Interviewer: The target is bacterial 3-dehydroquinate dehydratase: MKRIVIINGPNLDRLGIREPSIYGDQTLTDLENLLTEEAEDLGVQVQFYQSNHEGFIIDEIGEYADSEVFGLIINPGALTHTSLALHDALAGCDLPTIEVHISNIYRREEIRKHSLTAPACIGVISGLGFDGYVAALRHLSKLD

The starting nanobody, numbered sequentially, is: EVQLVESGGGLVQAGGSLRLSCVASGIDFSLAAMAWYRQPPGNERDWVATIILERLDYADSVKGRFTVSRDNAKNTLYLQMNSLEPEDTATYYCWDMSFDIWGQGTLVTVSS

Modelled complex:
């Protein structure tokens, strides 16, 4: 059974400090519950990690590279735009990785709003909310 | 709840200065990618400046006149606007990239 790790970067522990009436995608716990249900349907295992600290995320990726982890789904938060170190960790771990963003980070055409981490990933899904994570999980479940 | 609240707008004469503030709740600014945008009357929102950790970038139209700074202890982003011109008249918004959230905006009017 494939084990897929979902990594959420800085500030993403702040998802869903909101009233339940706001549609669909409010908390990190709601995301984890959604992906756990999807993983059961797909016949894969999921593991979750969130940190606000670049170095902790890099250390975890190193441990996953030395383990039975099949692939990664990562929302790097602001590290998307700043962390060559995270890029190098992802590239060096040799695990298929899909980068996801809840918002569409490409909607605003600024000269410096590109993803430094995307080149280390097999794909990027941006702007589809929690559905982006589900799509990434589905794709990784099908990989050989 | 993640919220952004801008303040400091007002009426100023050409050549004058204003300092805008954006106070955040529910996020840690030291970990955020933030930007200032402005919307002139009847136009689209235009990018003004970006701050991502220690990296600052400015639109060509404001370089040398506007300065972005951050006070992480107060969770506050600042836009210092100097040498204001009538073309700087706009509603100014702060924006968080990761959550794609905007403040309510603060109006700056520069009279000639």
């Amino acid at each position: 059974m494939k084990r897929i790790v979902i990594i959420n970067g800085p500030n993403l522990d702040r998802l869903g400090i909101r009233e339940p009436s706001i549609y669909g995608d409010q908390t990190l716990t709601d995301l984890e519950n959604l992906l756990t249900e999807e993983a059961e349907d797909l016949g894969v295992q999921v593991q979750f990690y969130q940190s606000n600290h670049e170095g902790f995320i890099i250390d975890e990726i190193g441990e996953y590279a030395d383990s039975e982890v099949f692939g990664l789904i990562i929302n790097p938060g602001a590290l998307t735009h700043t962390s060559l170190a995270l890029h190098d960790a992802l590239a060096g771990c040799d695990l298929p990785t899909i980068e996801v963003h809840i918002s569409n980070i490409y909607r605003r055409e600024e000269i410096r709003k590109h993803s430094l981490t995307a080149p280390a990933c097999i794909g990027v899904i941006s702007g589809l909310g929690f559905d982006g994570y589900v799509a990434a999980l589905r794709h990784l479940s099908k990989l050989d | 709840e993640v919220q952004l609240v801008e303040s400091g707008g007002g009426l100023v004469q050409a050549g004058g200065s204003l300092r805008l503030s954006c106070v955040a709740s529910g996020i840690d600014f030291s970990l955020a990618a933030m930007a200032w945008y402005r919307q002139p009357p009847g136009n689209e929102r235009d990018w003004v400046a970006t701050i991502i950790l220690e990296r600052l970038d400015y639109a060509d139209s404001v370089k040398g006149r506007f300065t972005v700074s951050r006070d992480n202890a107060k969770n506050t982003l600042y836009l210092q606007m100097n040498s204001l011109e009538p073309e700087d008249t706009a509603t100014y918004y702060c924006w968080d990239m990761s959550f794609d959230i905007w403040g309510q905006g603060t109006l700056v009017t520069v009279s000639s």

Designer: Every structure and binding outcome here is a computed prediction, not a measurement.

Interviewer: Would Gly26Ser, Ile52Phe, Leu53Phe and Arg55Pro in the nanobody tighten or loosen its grip?

Designer: Loosen it, by prediction, so the starting design remains the incumbent. In CDR2, Ile52 rests against the target's His81 and Thr82, and Leu53 against Thr82. Two rings may crowd that helix, but the variant has no reliable pose to show this.

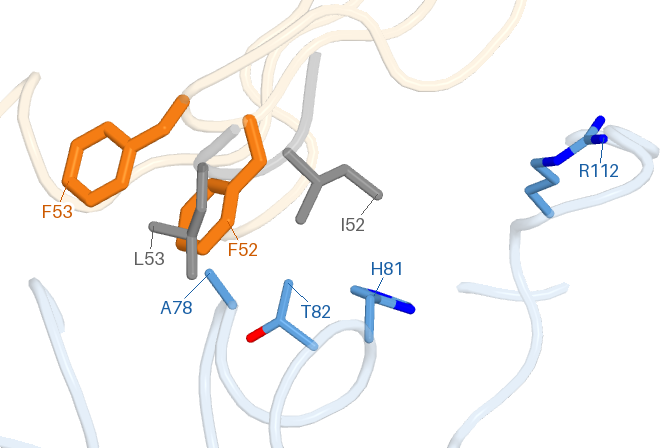
Ile52Phe and Leu53Phe overlaid on the incumbent's pose near target His81 and Thr82, with old side chains gray, new ones orange and target residues blue. Each close-up shows one of several predicted models, with close polar atoms joined by dashes; the text follows the consensus of the predictions, so the two can differ.

Interviewer: What would you expect Asp57Ile with Phe99Leu to do to binding?

Designer: Probably weaken it. Asp57 has no lasting contact, while Phe99 in CDR3 lies against target Asn11 and Leu15. The new contacts are uncertain, leaving the loss unexplained.

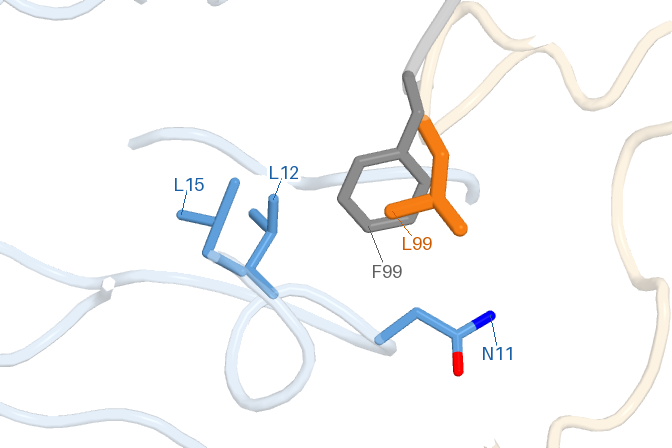
Phe99Leu overlaid on the incumbent's pose near target Asn11, Leu12 and Leu15.

Interviewer: Tell me whether Gly26Asn, Ile27Tyr, Leu53Asn and Phe99Tyr bind better or worse than the incumbent.

Designer: Worse, as modelled, with no dependable placement. Gly26 and Ile27 in CDR1 only graze the target. Leu53 and Phe99 supply nonpolar contact, which more polar replacements might spoil.

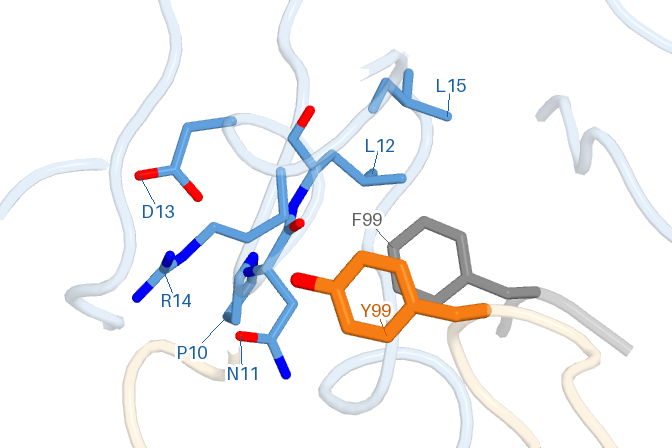
Phe99Tyr overlaid on the incumbent's pose near target Asn11, Leu12 and Leu15.

Interviewer: Do Ile52Met, Leu53Glu, Met97Tyr and Phe99Asn tighten or loosen the hold?

Designer: They are predicted to loosen it. Met97 in CDR3 lies against target His81 and Lys113 and hydrogen-bonds to Ser103 through its backbone. All four replacements alter contacting residues, and without a trustworthy pose none can be singled out.

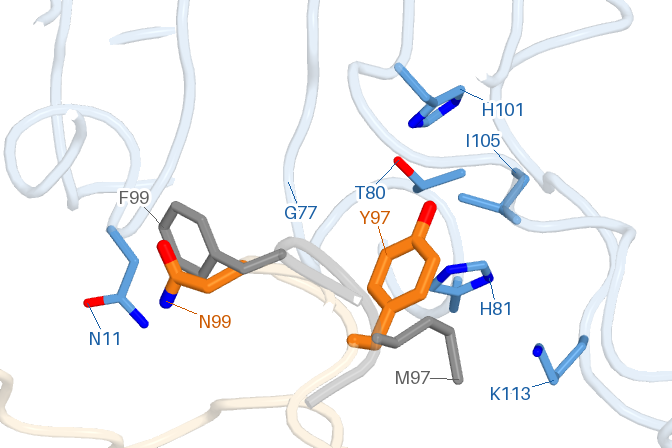
Met97Tyr and Phe99Asn overlaid on the incumbent's pose near target Asn11, His81 and Lys113.

Interviewer: What do you expect from Leu31Ser, Asp57Asn, Met97Phe and Ser98Arg?

Designer: Probably weaker binding. Leu31 covers target Pro10 and Asn52, and Ser98 brushes Gly77, Ala78 and Ser103. Serine may cover too little and arginine need too much room, though the variant's position is unresolved.

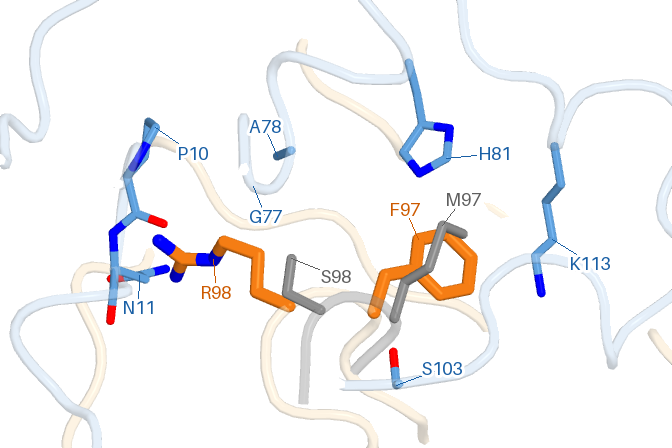
Met97Phe and Ser98Arg overlaid on the incumbent's pose near target Gly77, Ala78 and His81.

Interviewer: Is binding better or worse with Arg55Leu and Phe99Leu?

Designer: Far better, by prediction, and this becomes the incumbent. Leu99 trades phenylalanine's contact with target Asn11 for Leu12 and Arg14, keeping Leu15. A branched aliphatic side chain plausibly suits those leucines and arginine's hydrocarbon stem. Leu55, like the arginine before it, only skims the His81 area.

Elsewhere, binder Val2 gains packing and a backbone hydrogen bond with target Ile17, and binder Ile27 meets Arg14. Target Arg108 loses its salt bridge to Asp100 and its packing with Trp95 and Trp102, suggesting that the nanobody shifts. Phe99Leu lost when paired with Asp57Ile, so it cannot take sole credit.

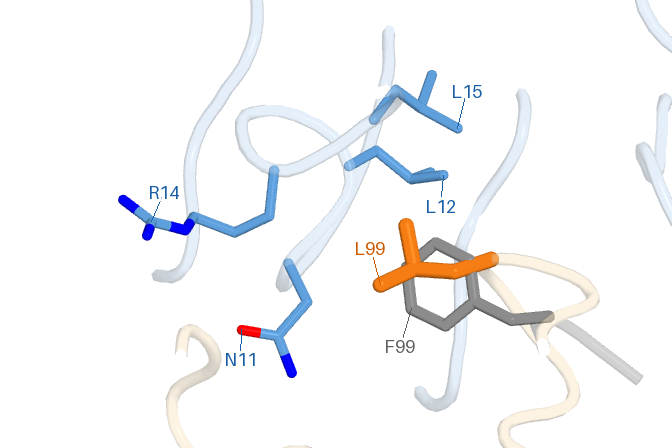
Phe99Leu near target Asn11, Leu12, Arg14 and Leu15.

Interviewer: Would Asp28Asn, Leu53Gly, Asp57Ile and Ser98Asp tighten or loosen the grip?

Designer: Tighten it, as computed, and all four carry forward. In the previous incumbent, Asp57 forms a salt bridge with target Arg112 but sits near the like-charged Glu110. Ile57 instead nestles against Glu110, Ile111 and His114, plausibly exchanging mixed electrostatics for nonpolar contact.

Asp98 turns serine's glancing touch into packing on target Gly77 and a hydrogen bond to Ala78's backbone. Asn28 keeps the backbone bond to Asn11, while Gly53 gives up Thr82. Binder Thr50, Ile52 and Leu55 also gain contact with Ile111, Ala78 and His114, respectively. The credit belongs to the set.

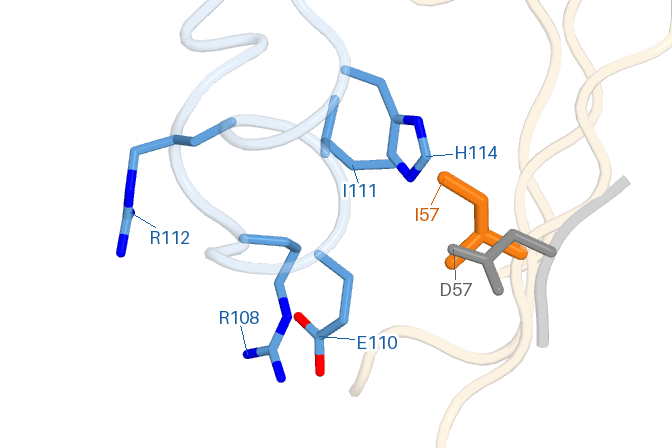
Asp57Ile near target Glu110, Ile111, Arg112 and His114.

Interviewer: What should Leu31Phe and Leu99Phe do to binding strength?

Designer: Probably weaken it greatly. These leucines cover target Pro10 and Asn52, and Leu12, Arg14 and Leu15, respectively. Rigid rings may fit less well, but no credible pose emerges.

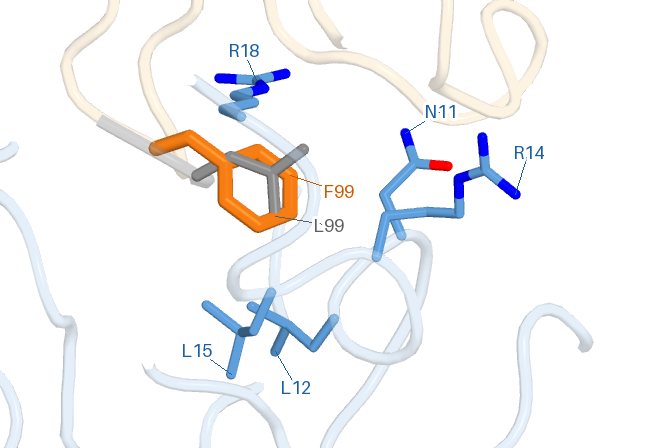
Leu99Phe near target Leu12, Arg14 and Leu15.

Interviewer: Tell me how Ile27Arg, Asn28Gly, Met97Asn and Asp100Glu compare with the incumbent.

Designer: Predicted binding is far worse, and the placement uncertain. Ile27 leans on target Arg14, so arginine there could bring repulsion. Met97 now lies against Ile105, which asparagine might cover poorly. The Asn28 contact with Asn11 and the Asp100 contact with Ser103 could also suffer.

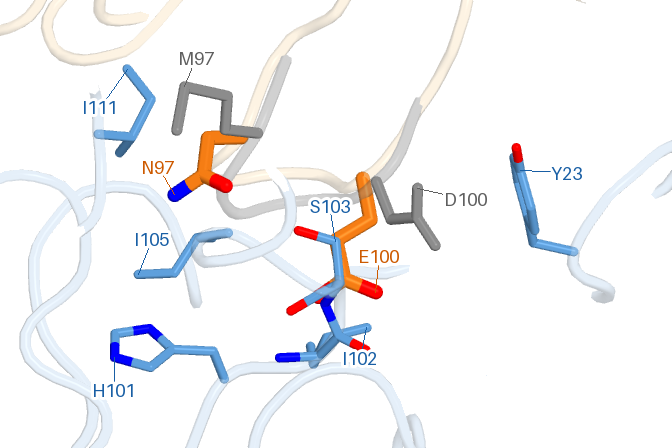
Met97Asn and Asp100Glu overlaid on the incumbent's pose near target Ser103 and Ile105.

Interviewer: Would Asn28Asp, Leu55Arg, Leu56Ile and Asp98Ser tighten or loosen it?

Designer: Loosen it sharply, in the prediction. Leu56 has no persistent contact, but Leu55 rests on target His114 and Asp98 bonds to Ala78's backbone. Undoing those may matter, although the variant cannot be placed reliably.

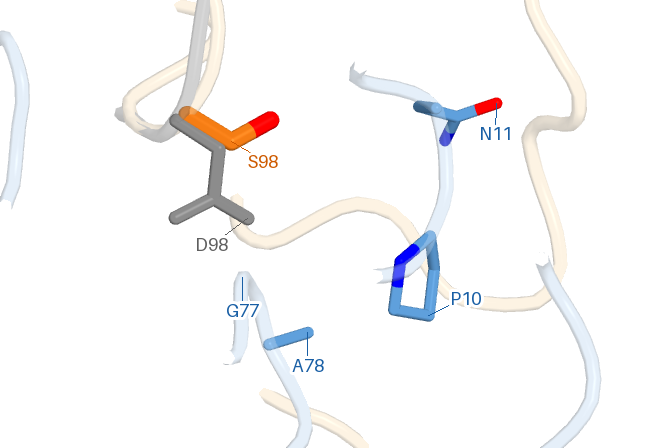
Asp98Ser overlaid on the incumbent's pose near target Gly77 and Ala78.

Interviewer: What do you expect Ile57Asp and Met97Glu to do?

Designer: Probably nothing to overall strength, so the incumbent stays. Asp57 exchanges isoleucine's packing for a salt bridge with target Arg112, and the contacts of binder Thr50 with Ile111, Ile52 with Ala78 and Leu55 with His114 disappear. Glu97 keeps methionine's contacts while adding a hydrogen bond to His81 and a salt bridge with Lys113. The polar gains may offset the lost packing.

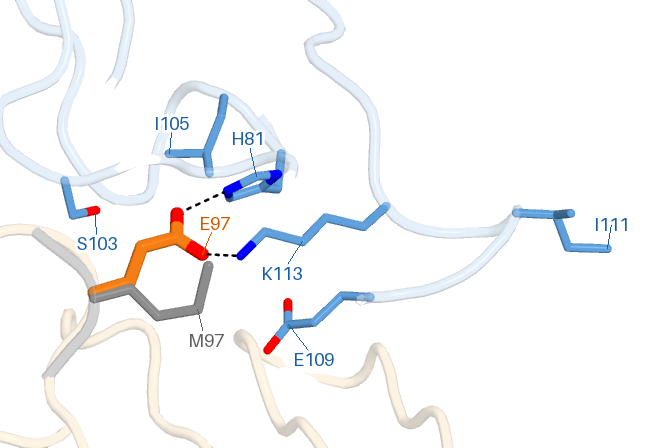
Met97Glu near target His81, Ser103, Ile105 and Lys113.

Interviewer: Do Gly26Gln and Asp100Glu leave binding better or worse?

Designer: Far worse, as modelled. Gly26 makes a backbone hydrogen bond to target Arg14, whereas Gln26 only grazes it. Glycine may allow a backbone shape that glutamine resists. Glu100 still meets Ser103, so its share of the loss is unclear.

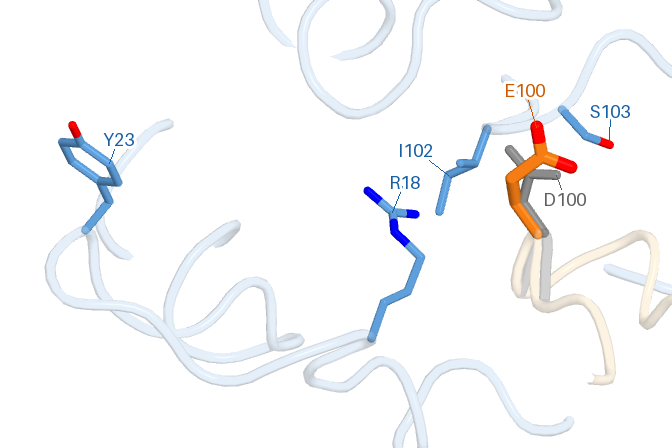
Asp100Glu near target Tyr23, Ile102 and Ser103.

Interviewer: Would Gly26Ser with Leu99Thr tighten or loosen the hold?

Designer: It is expected to loosen it greatly. Serine could disturb the same backbone bond, and the shorter, polar threonine may leave target Leu12 and Leu15 poorly covered. With no convincing pose, both explanations are tentative.

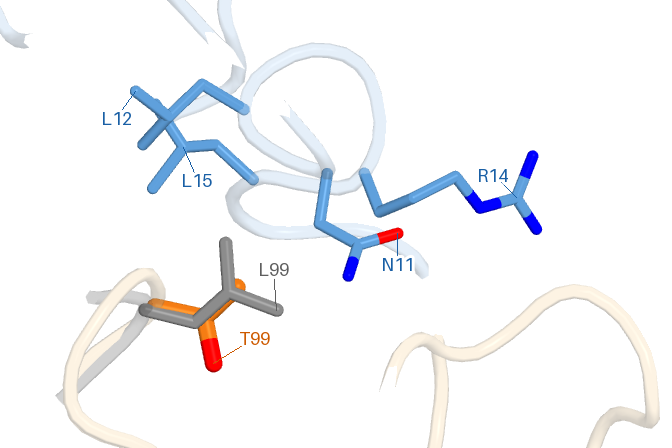
Leu99Thr overlaid on the incumbent's pose near target Leu12, Arg14 and Leu15.

Interviewer: What would you expect from Thr50Ser and Leu55Glu?

Designer: Probably much weaker binding. Thr50 touches target Ile111 and Leu55 touches His114, but neither replacement keeps a stable contact. Binder Ile52 also leaves Ala78. Removing a methyl group and charging a nonpolar position seems to loosen CDR2's packing.

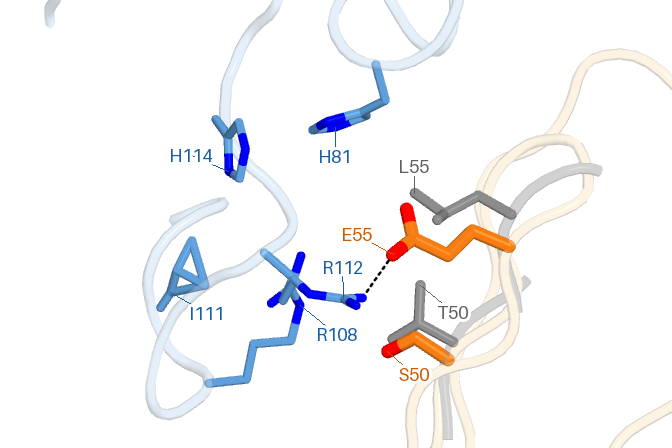
Thr50Ser and Leu55Glu near target His81, Ile111 and His114.

Interviewer: Tell me whether Ile27His and Ile52Phe bind better or worse.

Designer: Far worse, by prediction. His27 meets target Asn11 in place of Arg14, and Phe52 keeps His81 but swaps Ala78 for His114. Both rings find partners, so the contacts alone do not explain so large a loss.

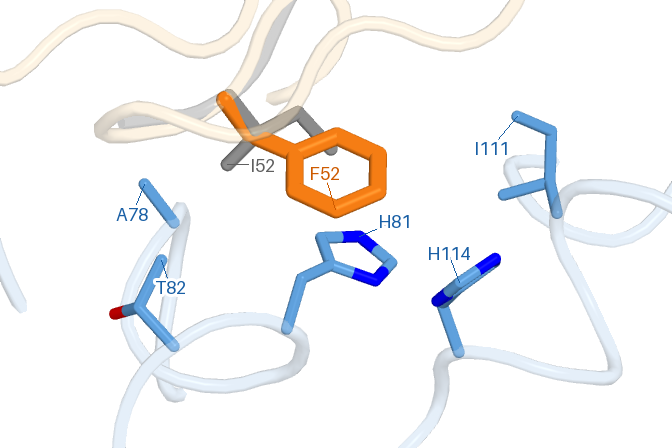
Ile52Phe near target Ala78, His81 and His114.

Interviewer: Would Leu55Thr and Ile57Gln tighten or loosen the grip?

Designer: Loosen it, as computed. Thr55 loses target His114, and Gln57 leaves Glu110, Ile111 and His114 to brush Arg112 and Lys113. Binder Thr50 and Ile52 lose Ile111 and Ala78, though Met97 gains Lys113. These more polar side chains apparently cannot replace the aliphatic packing.

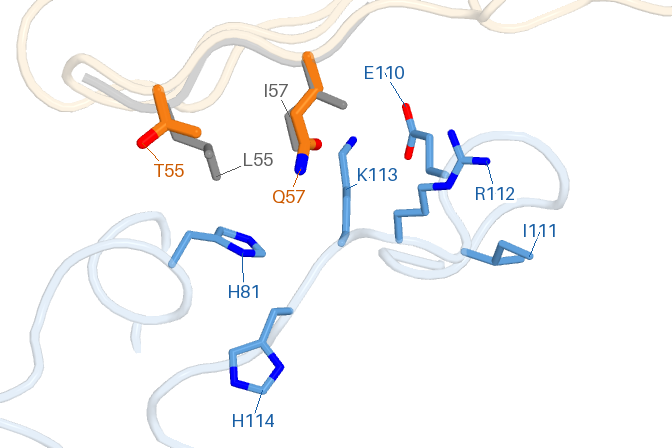
Leu55Thr and Ile57Gln near target Glu110, Ile111 and His114.

Interviewer: What should Met97Thr and Asp100Tyr do to binding?

Designer: Probably weaken it. Thr97 retains the backbone bond to target Ser103 and the packing on Ile105, and Tyr100 still meets Ser103. The partners are unchanged and offer no explanation.

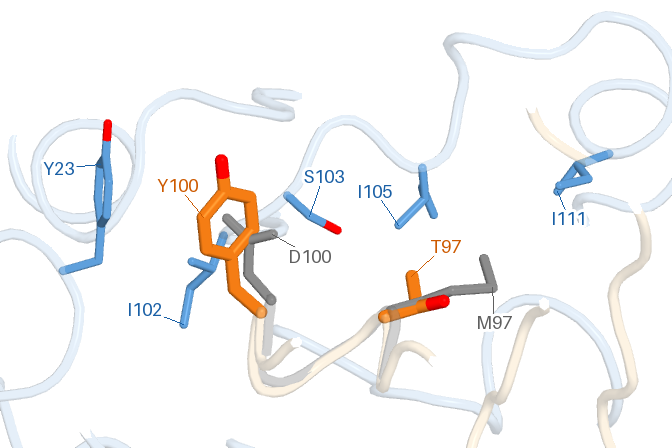
Met97Thr and Asp100Tyr near target Ser103 and Ile105.

Interviewer: Is binding better or worse with Asn28Asp and Ile57Asp?

Designer: Worse, in the prediction. Asp28 preserves the backbone bond to target Asn11. Asp57 loses Ile111 and His114 and lies against the like-charged Glu110, with no Arg112 salt bridge. Since Ile57Asp broke even alongside Met97Glu, its cost may depend on whether other interactions compensate.

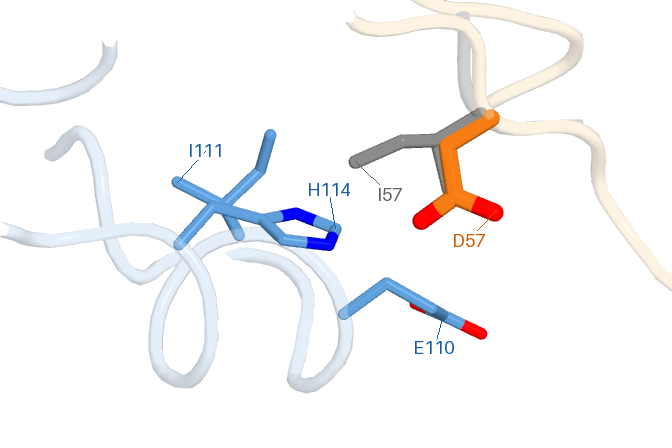
Ile57Asp near target Glu110, Ile111 and His114.

Interviewer: Which design is best overall?

Designer: The one carrying Asp28Asn, Leu53Gly, Arg55Leu, Asp57Ile, Ser98Asp and Phe99Leu. It has a confidently modelled interface and is predicted to bind far better than the start: EVQLVESGGGLVQAGGSLRLSCVASGINFSLAAMAWYRQPPGNERDWVATIIGELLIYADSVKGRFTVSRDNAKNTLYLQMNSLEPEDTATYYCWDMDLDIWGQGTLVTVSS

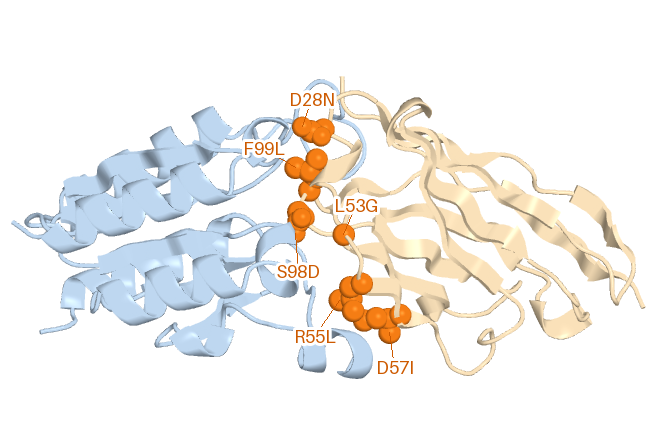
The final complex, with the target pale blue, the binder pale orange and side chains that differ from the start as orange spheres.

Interviewer: What does this target want from a binder?

Designer: The predictions favor aliphatic side chains on two patches. On one, binder Leu99 covers target Leu12, Arg14 and Leu15, with Ile27 on Arg14 and Leu31 nearby on Pro10 and Asn52. On the other, binder Ile57 and Leu55, supported by Thr50, cover Glu110, Ile111 and His114, while Ile52 meets Ala78 and His81.

They also favor hydrogen bonds involving backbone: binder Val2 to Ile17, Gly26 to Arg14, Asn28 to Asn11, Met97 to Ser103 and Asp98 to Ala78. Glutamate at binder position 97 is a plausible alternative, reaching His81 and Lys113.

Designs fare worse with glycine 26 replaced, with rings at 27, 31 or 52, or with leucine at 55 or 99 exchanged for something polar. An acid at 57 risks repulsion from target Glu110. Every design changes several residues together, so these preferences are inferences from combinations.